The target is a nuclear transport factor 2 family protein.

Target sequence: MSDTPEKKGPAKPRREDVSSPDAIINAFYDTISGPAGPRNWYRERSLYLEGARLIPIGNRVHKEGELQIMTVDQWIEDAKGYLEENDFYEAEIVRKTHAYGNLLQAFSTYETRKDPKGAPIARGINSIQLLKKGGRWWIVNVMWDNESRSNPIPEEFLPYLW

Starting nanobody, numbered sequentially along the chain: QVQLQESGGGLVQPGGSLRLSCAASGFTFGSYAMRWYRQAPGEEREFVAFISYSGSYINYADSVKGRFTISRDNGKNTLYLQMNSLKPEDTAVYFCVATNFLDEESWGQGTQVTVSS

Modelled complex:
Amino acid sequence: MSDTPEKKGPAKPRREDVSSPDAIINAFYDTISGPAGPRNWYRERSLYLEGARLIPIGNRVHKEGELQIMTVDQWIEDAKGYLEENDFYEAEIVRKTHAYGNLLQAFSTYETRKDPKGAPIARGINSIQLLKKGGRWWIVNVMWDNESRSNPIPEEFLPYLW
Amino acid sequence: QVQLQESGGGLVQPGGSLRLSCAASGFTFGSYAMRWYRQAPGEEREFVAFISYSGSYINYADSVKGRFTISRDNGKNTLYLQMNSLKPEDTAVYFCVATNFLDEESWGQGTQVTVSS
Repeated sequence: MSDTPEKKGPAKPRREDVSSPDAIINAFYDTISGPAGPRNWYRERSLYLEGARLIPIGNRVHKEGELQIMTVDQWIEDAKGYLEENDFYEAEIVRKTHAYGNLLQAFSTYETRKDPKGAPIARGINSIQLLKKGGRWWIVNVMWDNESRSNPIPEEFLPYLW
Repeated sequence: QVQLQESGGGLVQPGGSLRLSCAASGFTFGSYAMRWYRQAPGEEREFVAFISYSGSYINYADSVKGRFTISRDNGKNTLYLQMNSLKPEDTAVYFCVATNFLDEESWGQGTQVTVSS
């Protein structure tokens, strides 16, 4: 069964996904996580405001590559290439937020795993910009960078360890 | 294990054309974003072109825009670079580079392109 969405009007959200900043950020990670195979791309699209952008930084920009400024649909088509063939589980481990009125900005530290009970294979930070509009929360922009030997995650964005 | 093999380089006159190919093996090609880089003698490696996993996003260095076209055929596990209107400054070894969703890179061995009268 293809998970390619039909060309319809704007995707309707699950109300629980878009009811709060915490809910939409949790949905953001949940929609891409799972065993190798198609994701619920209709649910994924429902999280984003029209015109939203997804902007991976990572090694491409660090190595003088070109910055990619993707639409939601462009990002989804690329994500399919990896996610349909690979187990992928991504979860937030730390969040720092700033909020004012209907605006919220989060630095959301993530860990990526192939096995949900295994060691992380990657970490990084999503800069997530949210808007409350029309009785719901929307993702407006996501920009992210990956941890590397030359780009360590600052301690303030990691869990406190005892 | 990712293996990348470039081909199609050679000697060409200014204004001429070449088509480079990069054959990928050892895993699923569609799980990788692809780039061409080049390196002239005594110079640092230079970005040339990028194509995303599905081909939905493409970008070029300013120096090659309008002259070079990157493409991919995921069914044949092959990346291409069509180079038109070649100039002496395009002389370099051209490398294909594969990057997975986690930004892990694999590099080919390179193919020589020489643009000379």

All structures and outcomes here are predictions, untested by experiment.

The first design puts lysine in place of Ser31 (CDR1) and serine in place of Tyr57 (CDR2). Ser31 touches the target's Gly81 and Tyr82, while Tyr57 contacts its Gln68–Met70 loop. The variant is predicted to preserve affinity, so the starting nanobody remains the template. Lys31 keeps a hydrogen bond to the Gly81 backbone and reaches Glu85, but Ser57 only grazes Gln74. Gain and loss may cancel.

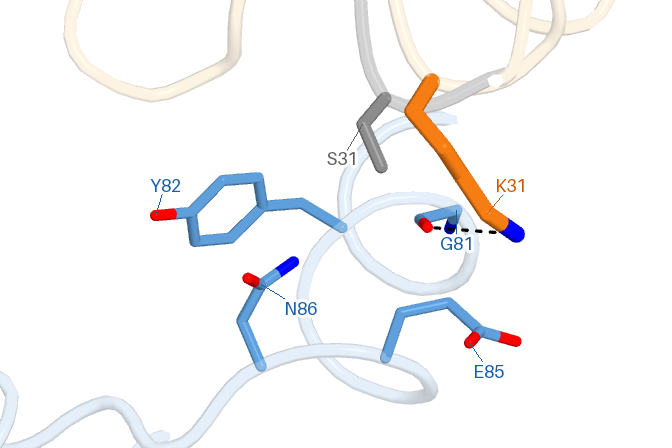
Lysine in place of Ser31 near the target's Gly81, Tyr82 and Glu85, with the old side chain gray, the new one orange and target residues blue. Each close-up shows one of several predicted models, with close polar atoms joined by dashes; the text counts only contacts that most of the models share.

Next come threonine in place of Ser56 (CDR2) and lysine in place of Asp103 (CDR3). Ser56 hydrogen-bonds to the target's Gln74 and Asp78, and Asp103 forms a salt bridge with its Arg60. Predicted affinity is reduced, and the pair is dropped. No reliable pose emerges. Repulsion between Lys103 and Arg60 is plausible, though the threonine may also contribute.

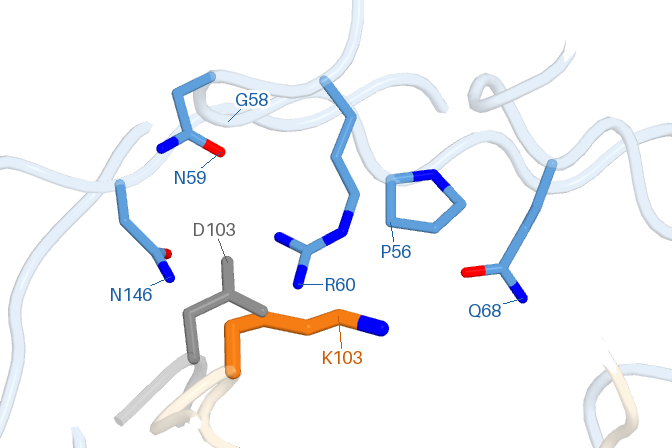
Lysine in place of Asp103, near the target's Asn59, Arg60 and Asn146.

Leucine is then tried in place of Phe101, a CDR3 residue resting on the target's Ala79, Tyr82 and Phe88. Affinity is estimated to be higher, and this design becomes the template. Leu101 keeps those partners and adds Leu83, although the binder's Ser52 and Ser54 lose hydrogen bonds to Asp78. A branched side chain probably fits this hydrophobic pocket better than a flat ring.

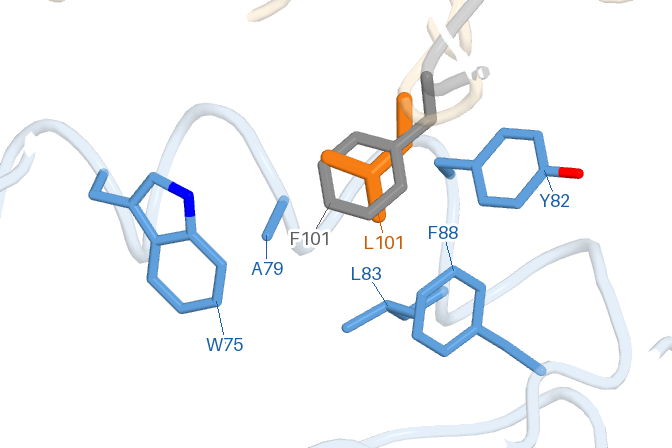
Leucine in place of Phe101, among the target's Trp75, Ala79, Tyr82, Leu83 and Phe88.

Another design has leucine in place of Ser31, which bonds to the target's Gly81 backbone, and histidine in place of Phe50 (CDR2), which lies against its Gln68 and Met70. With both present, the binder's grip is expected to hold steady, and the template stands. Leu31 leans on Gly81 and Glu85, while His50 hydrogen-bonds to Gln68 and Asp78. Polar and nonpolar contacts appear to trade evenly.

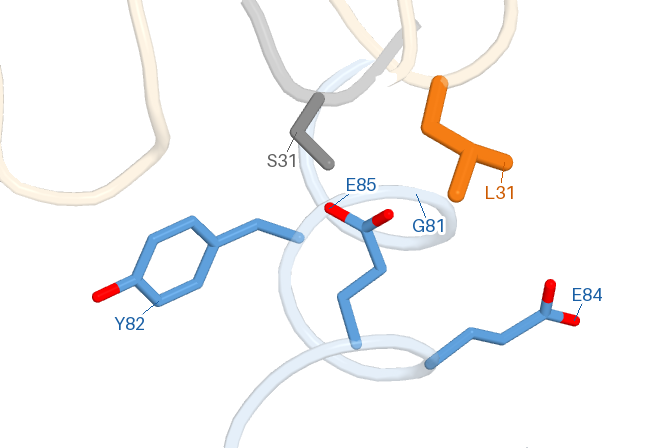
Leucine in place of Ser31, beside the target's Gly81 and Glu85.

In CDR2, lysine goes in place of Tyr53 and glutamate in place of Ser56. Tyr53 lies along the target's helix from Glu77 to Gly81, hydrogen-bonding to its backbone, while Ser56 brushes Gln74 and Glu77. The target is predicted to find this a far looser partner, and neither mutation is kept. Lys53 touches Glu77 and Asp78 without the backbone bonds. Glu56 makes little contact and brings negative charge toward an acidic surface, a likely but unisolated cost.

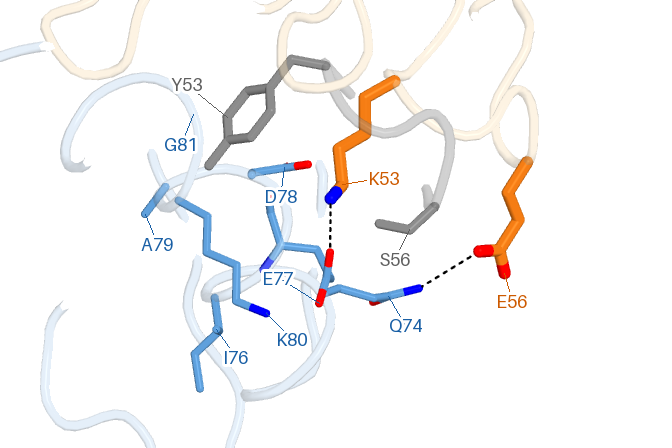
Lysine in place of Tyr53 and glutamate in place of Ser56, near the target's Gln74, Glu77 and Asp78.

Tryptophan in place of Leu102 alters a CDR3 residue nestled against the target's Tyr82, Phe88, Thr112 and Ile121. The binder is expected to bind far worse, so leucine stays. The model cannot place this variant with confidence. The indole is probably too bulky for the site.

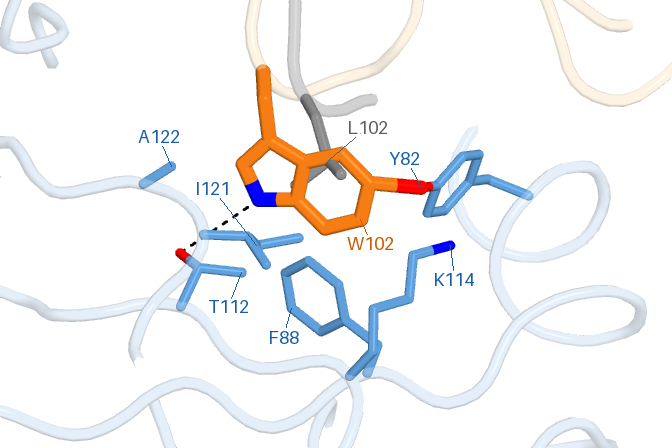
Tryptophan in place of Leu102, near the target's Tyr82, Phe88, Thr112 and Ile121.

The following design has threonine in place of Tyr53, on the target's helix, and arginine in place of Tyr57, against its Gln68, Met70 and Gln74. The variant is classed as affinity-enhancing in the prediction and becomes the template. Thr53 hydrogen-bonds to Asp78 and the Glu77 backbone. Arg57 still covers Met70 and Gln74, bonds to Gln68 and forms a salt bridge with Asp78. Both plausibly suit this acidic patch, and their contributions cannot be separated.

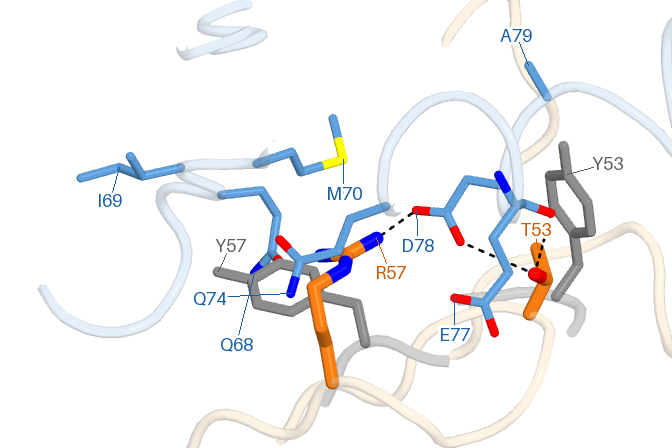
Threonine in place of Tyr53 and arginine in place of Tyr57, around the target's Gln68, Met70, Glu77 and Asp78.

Glutamine in place of Arg35 removes a positive CDR1 charge lying near the target's Arg60. Predicted affinity is essentially unchanged, and arginine is retained. Gln35 makes no lasting contact, and interactions with the target's Glu66 are reshuffled. The like-charge approach apparently costs little.

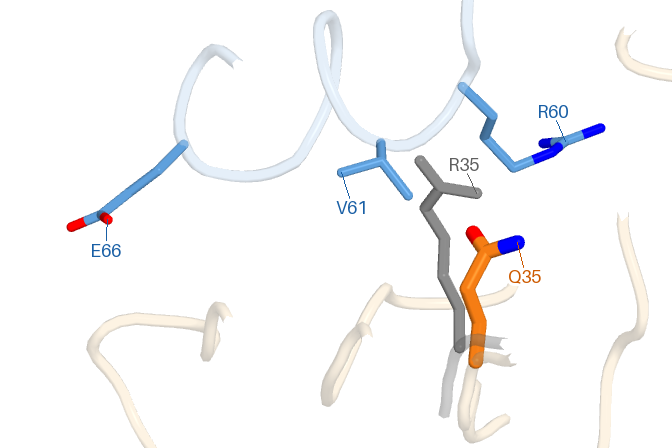
Glutamine in place of Arg35, near the target's Arg60 and Glu66.

Phenylalanine is tested in place of Ser54, which now hydrogen-bonds to the target's Glu77. Affinity is estimated to fall below the template's, so serine stays. Phe54 touches Glu77 but cannot make that bond, and a nonpolar ring is probably a poor neighbour for the carboxylate.

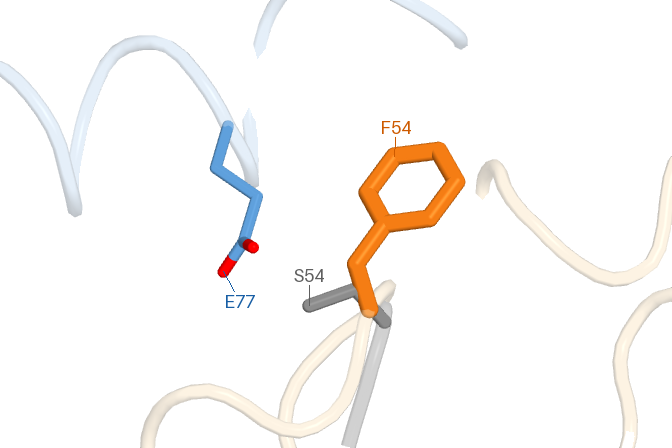
Phenylalanine in place of Ser54, beside the target's Glu77.

Arginine in place of Ser54, the partner of the target's Glu77, comes together with serine in place of Leu101, which sits against its Ala79, Tyr82 and Leu83. With these mutations, the binder's hold is predicted to loosen greatly, and both are discarded. No dependable pose is found. Serine would leave the hydrophobic pocket underfilled, and position 54 may also disfavor large residues.

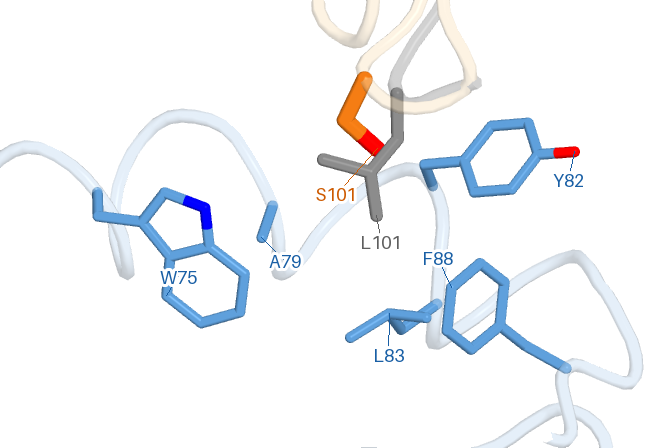
Serine in place of Leu101, laid onto the earlier design's pose near the target's Ala79, Tyr82 and Leu83.

The next design has threonine in place of Ala33, a CDR1 residue without steady target contact, and aspartate in place of Asn100, a CDR3 residue against the target's Tyr82. The target is expected to find this a tighter partner, and it becomes the template. Thr33 skims Asp78, Asp100 stays on Tyr82, and the backbone of the binder's Thr53 gains a hydrogen bond to Asp78. These small changes do not clearly explain the gain.

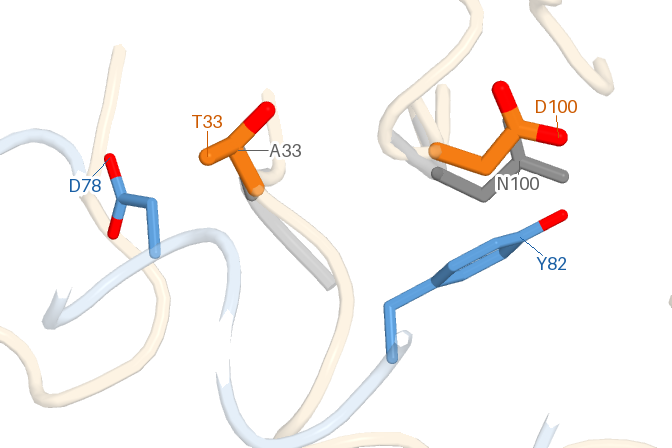
Aspartate in place of Asn100 and threonine in place of Ala33, near the target's Tyr82 and Asp78.

Proline in place of Arg35 is paired with arginine in place of the binder's Asn59 (CDR2). Arg35 now forms a salt bridge with the target's Glu66, and Asn59 bonds to its Gln68. Binding is predicted to be far worse, and the template is kept. Pro35 has no stable contact, and Arg59 turns to the target's Gly65. Since glutamine was tolerated at 35, backbone distortion by proline or the change at 59 seems likelier to blame than the lost charge.

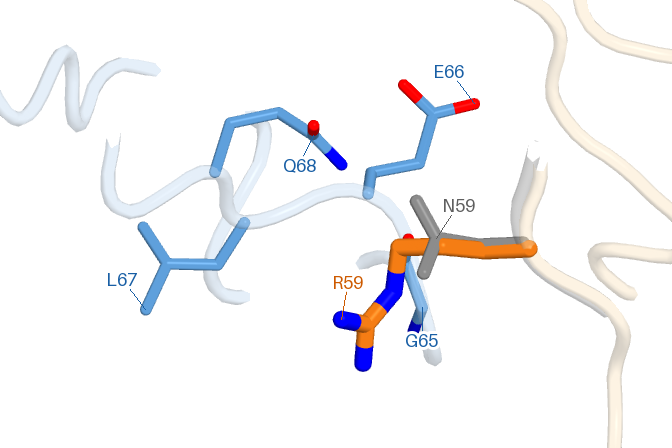
Arginine in place of the binder's Asn59, near the target's Gly65, Glu66 and Gln68.

Isoleucine then goes in place of both Thr28 (CDR1), which hydrogen-bonds to the target's Glu85, and Leu102, which contacts its Phe88, Thr112 and Ile121. The prediction marks the variant as affinity-preserving, and it is not adopted. Ile28 touches Glu85 without the bond, and Ile102 keeps Phe88 and Ile121. Unlike tryptophan, a leucine-sized side chain seems to fit.

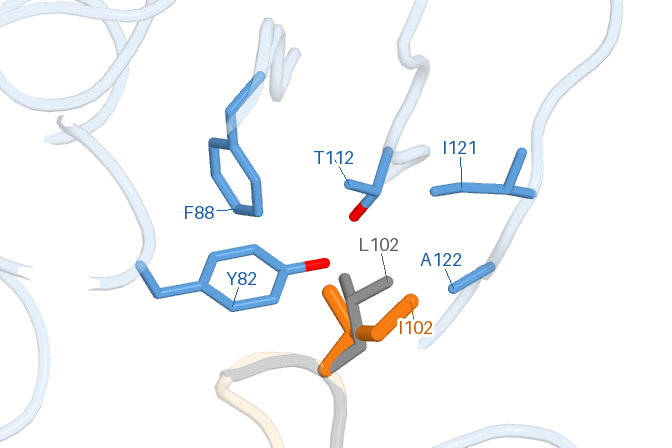
Isoleucine in place of Leu102, near the target's Phe88, Thr112 and Ile121.

Arginine is placed at Ser52, a CDR2 residue in faint contact with the target's Glu77 and Asp78. Predicted affinity is sharply reduced, so serine stays. Arg52 forms a salt bridge with Asp78, but the binder's Thr53 loses its backbone bond to that residue, and its Asn59 lets go of Gln68. The long side chain may crowd a site already served by Thr53 and Arg57.

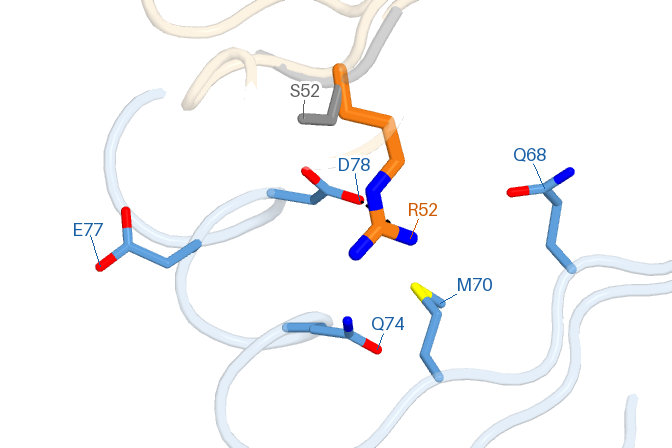
Arginine in place of Ser52, near the target's Gln68, Glu77 and Asp78.

Isoleucine in place of Thr28, the partner of the target's Glu85, is also combined with glycine in place of Asp103, which binds its Arg60 and Asn146. Affinity is estimated to be close to the template's, which stands. Ile28 again rests on Glu85. Gly103 makes no persistent contact, but the binder's Leu102 backbone now bonds to Asn146, perhaps compensating. The salt bridge thus looks dispensable.

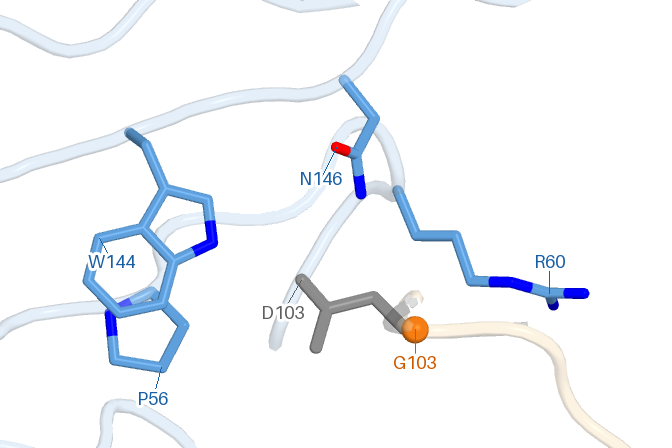
Glycine in place of Asp103, near the target's Arg60 and Asn146.

The best design carries Thr33, Thr53, Arg57, Asp100 and Leu101. It is predicted to bind far better than the starting nanobody, with a confidently modelled interface.

Its sequence: QVQLQESGGGLVQPGGSLRLSCAASGFTFGSYTMRWYRQAPGEEREFVAFISTSGSRINYADSVKGRFTISRDNGKNTLYLQMNSLKPEDTAVYFCVATDLLDEESWGQGTQVTVSS

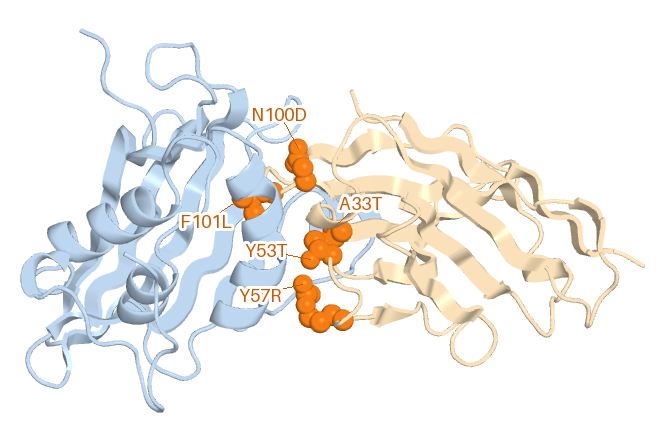
The final complex, with the target pale blue, the binder pale orange and side chains that differ from the start as orange spheres.

The predictions favor a binder that pairs a hydrophobic CDR3 with a polar CDR2. Leucine at 101 suits the pocket formed by the target's Trp75, Ala79, Tyr82, Leu83 and Phe88, while leucine or isoleucine at 102 covers its Phe88 and Ile121. The target's acidic Glu77 and Asp78 favor small hydroxyl residues at binder positions 52, 53, 54 and 56, with arginine reaching in from 57. Thr33 and Asp100 are favored as a pair, and positions 28 and 31 appear tolerant.

The predictions disfavor bulk at 52, 54 and 102, even where it adds a salt bridge. On the less certain evidence of paired mutations, they also discourage serine at 101, lysine at 103, lysine at 53 with glutamate at 56, and proline at 35 with arginine at 59.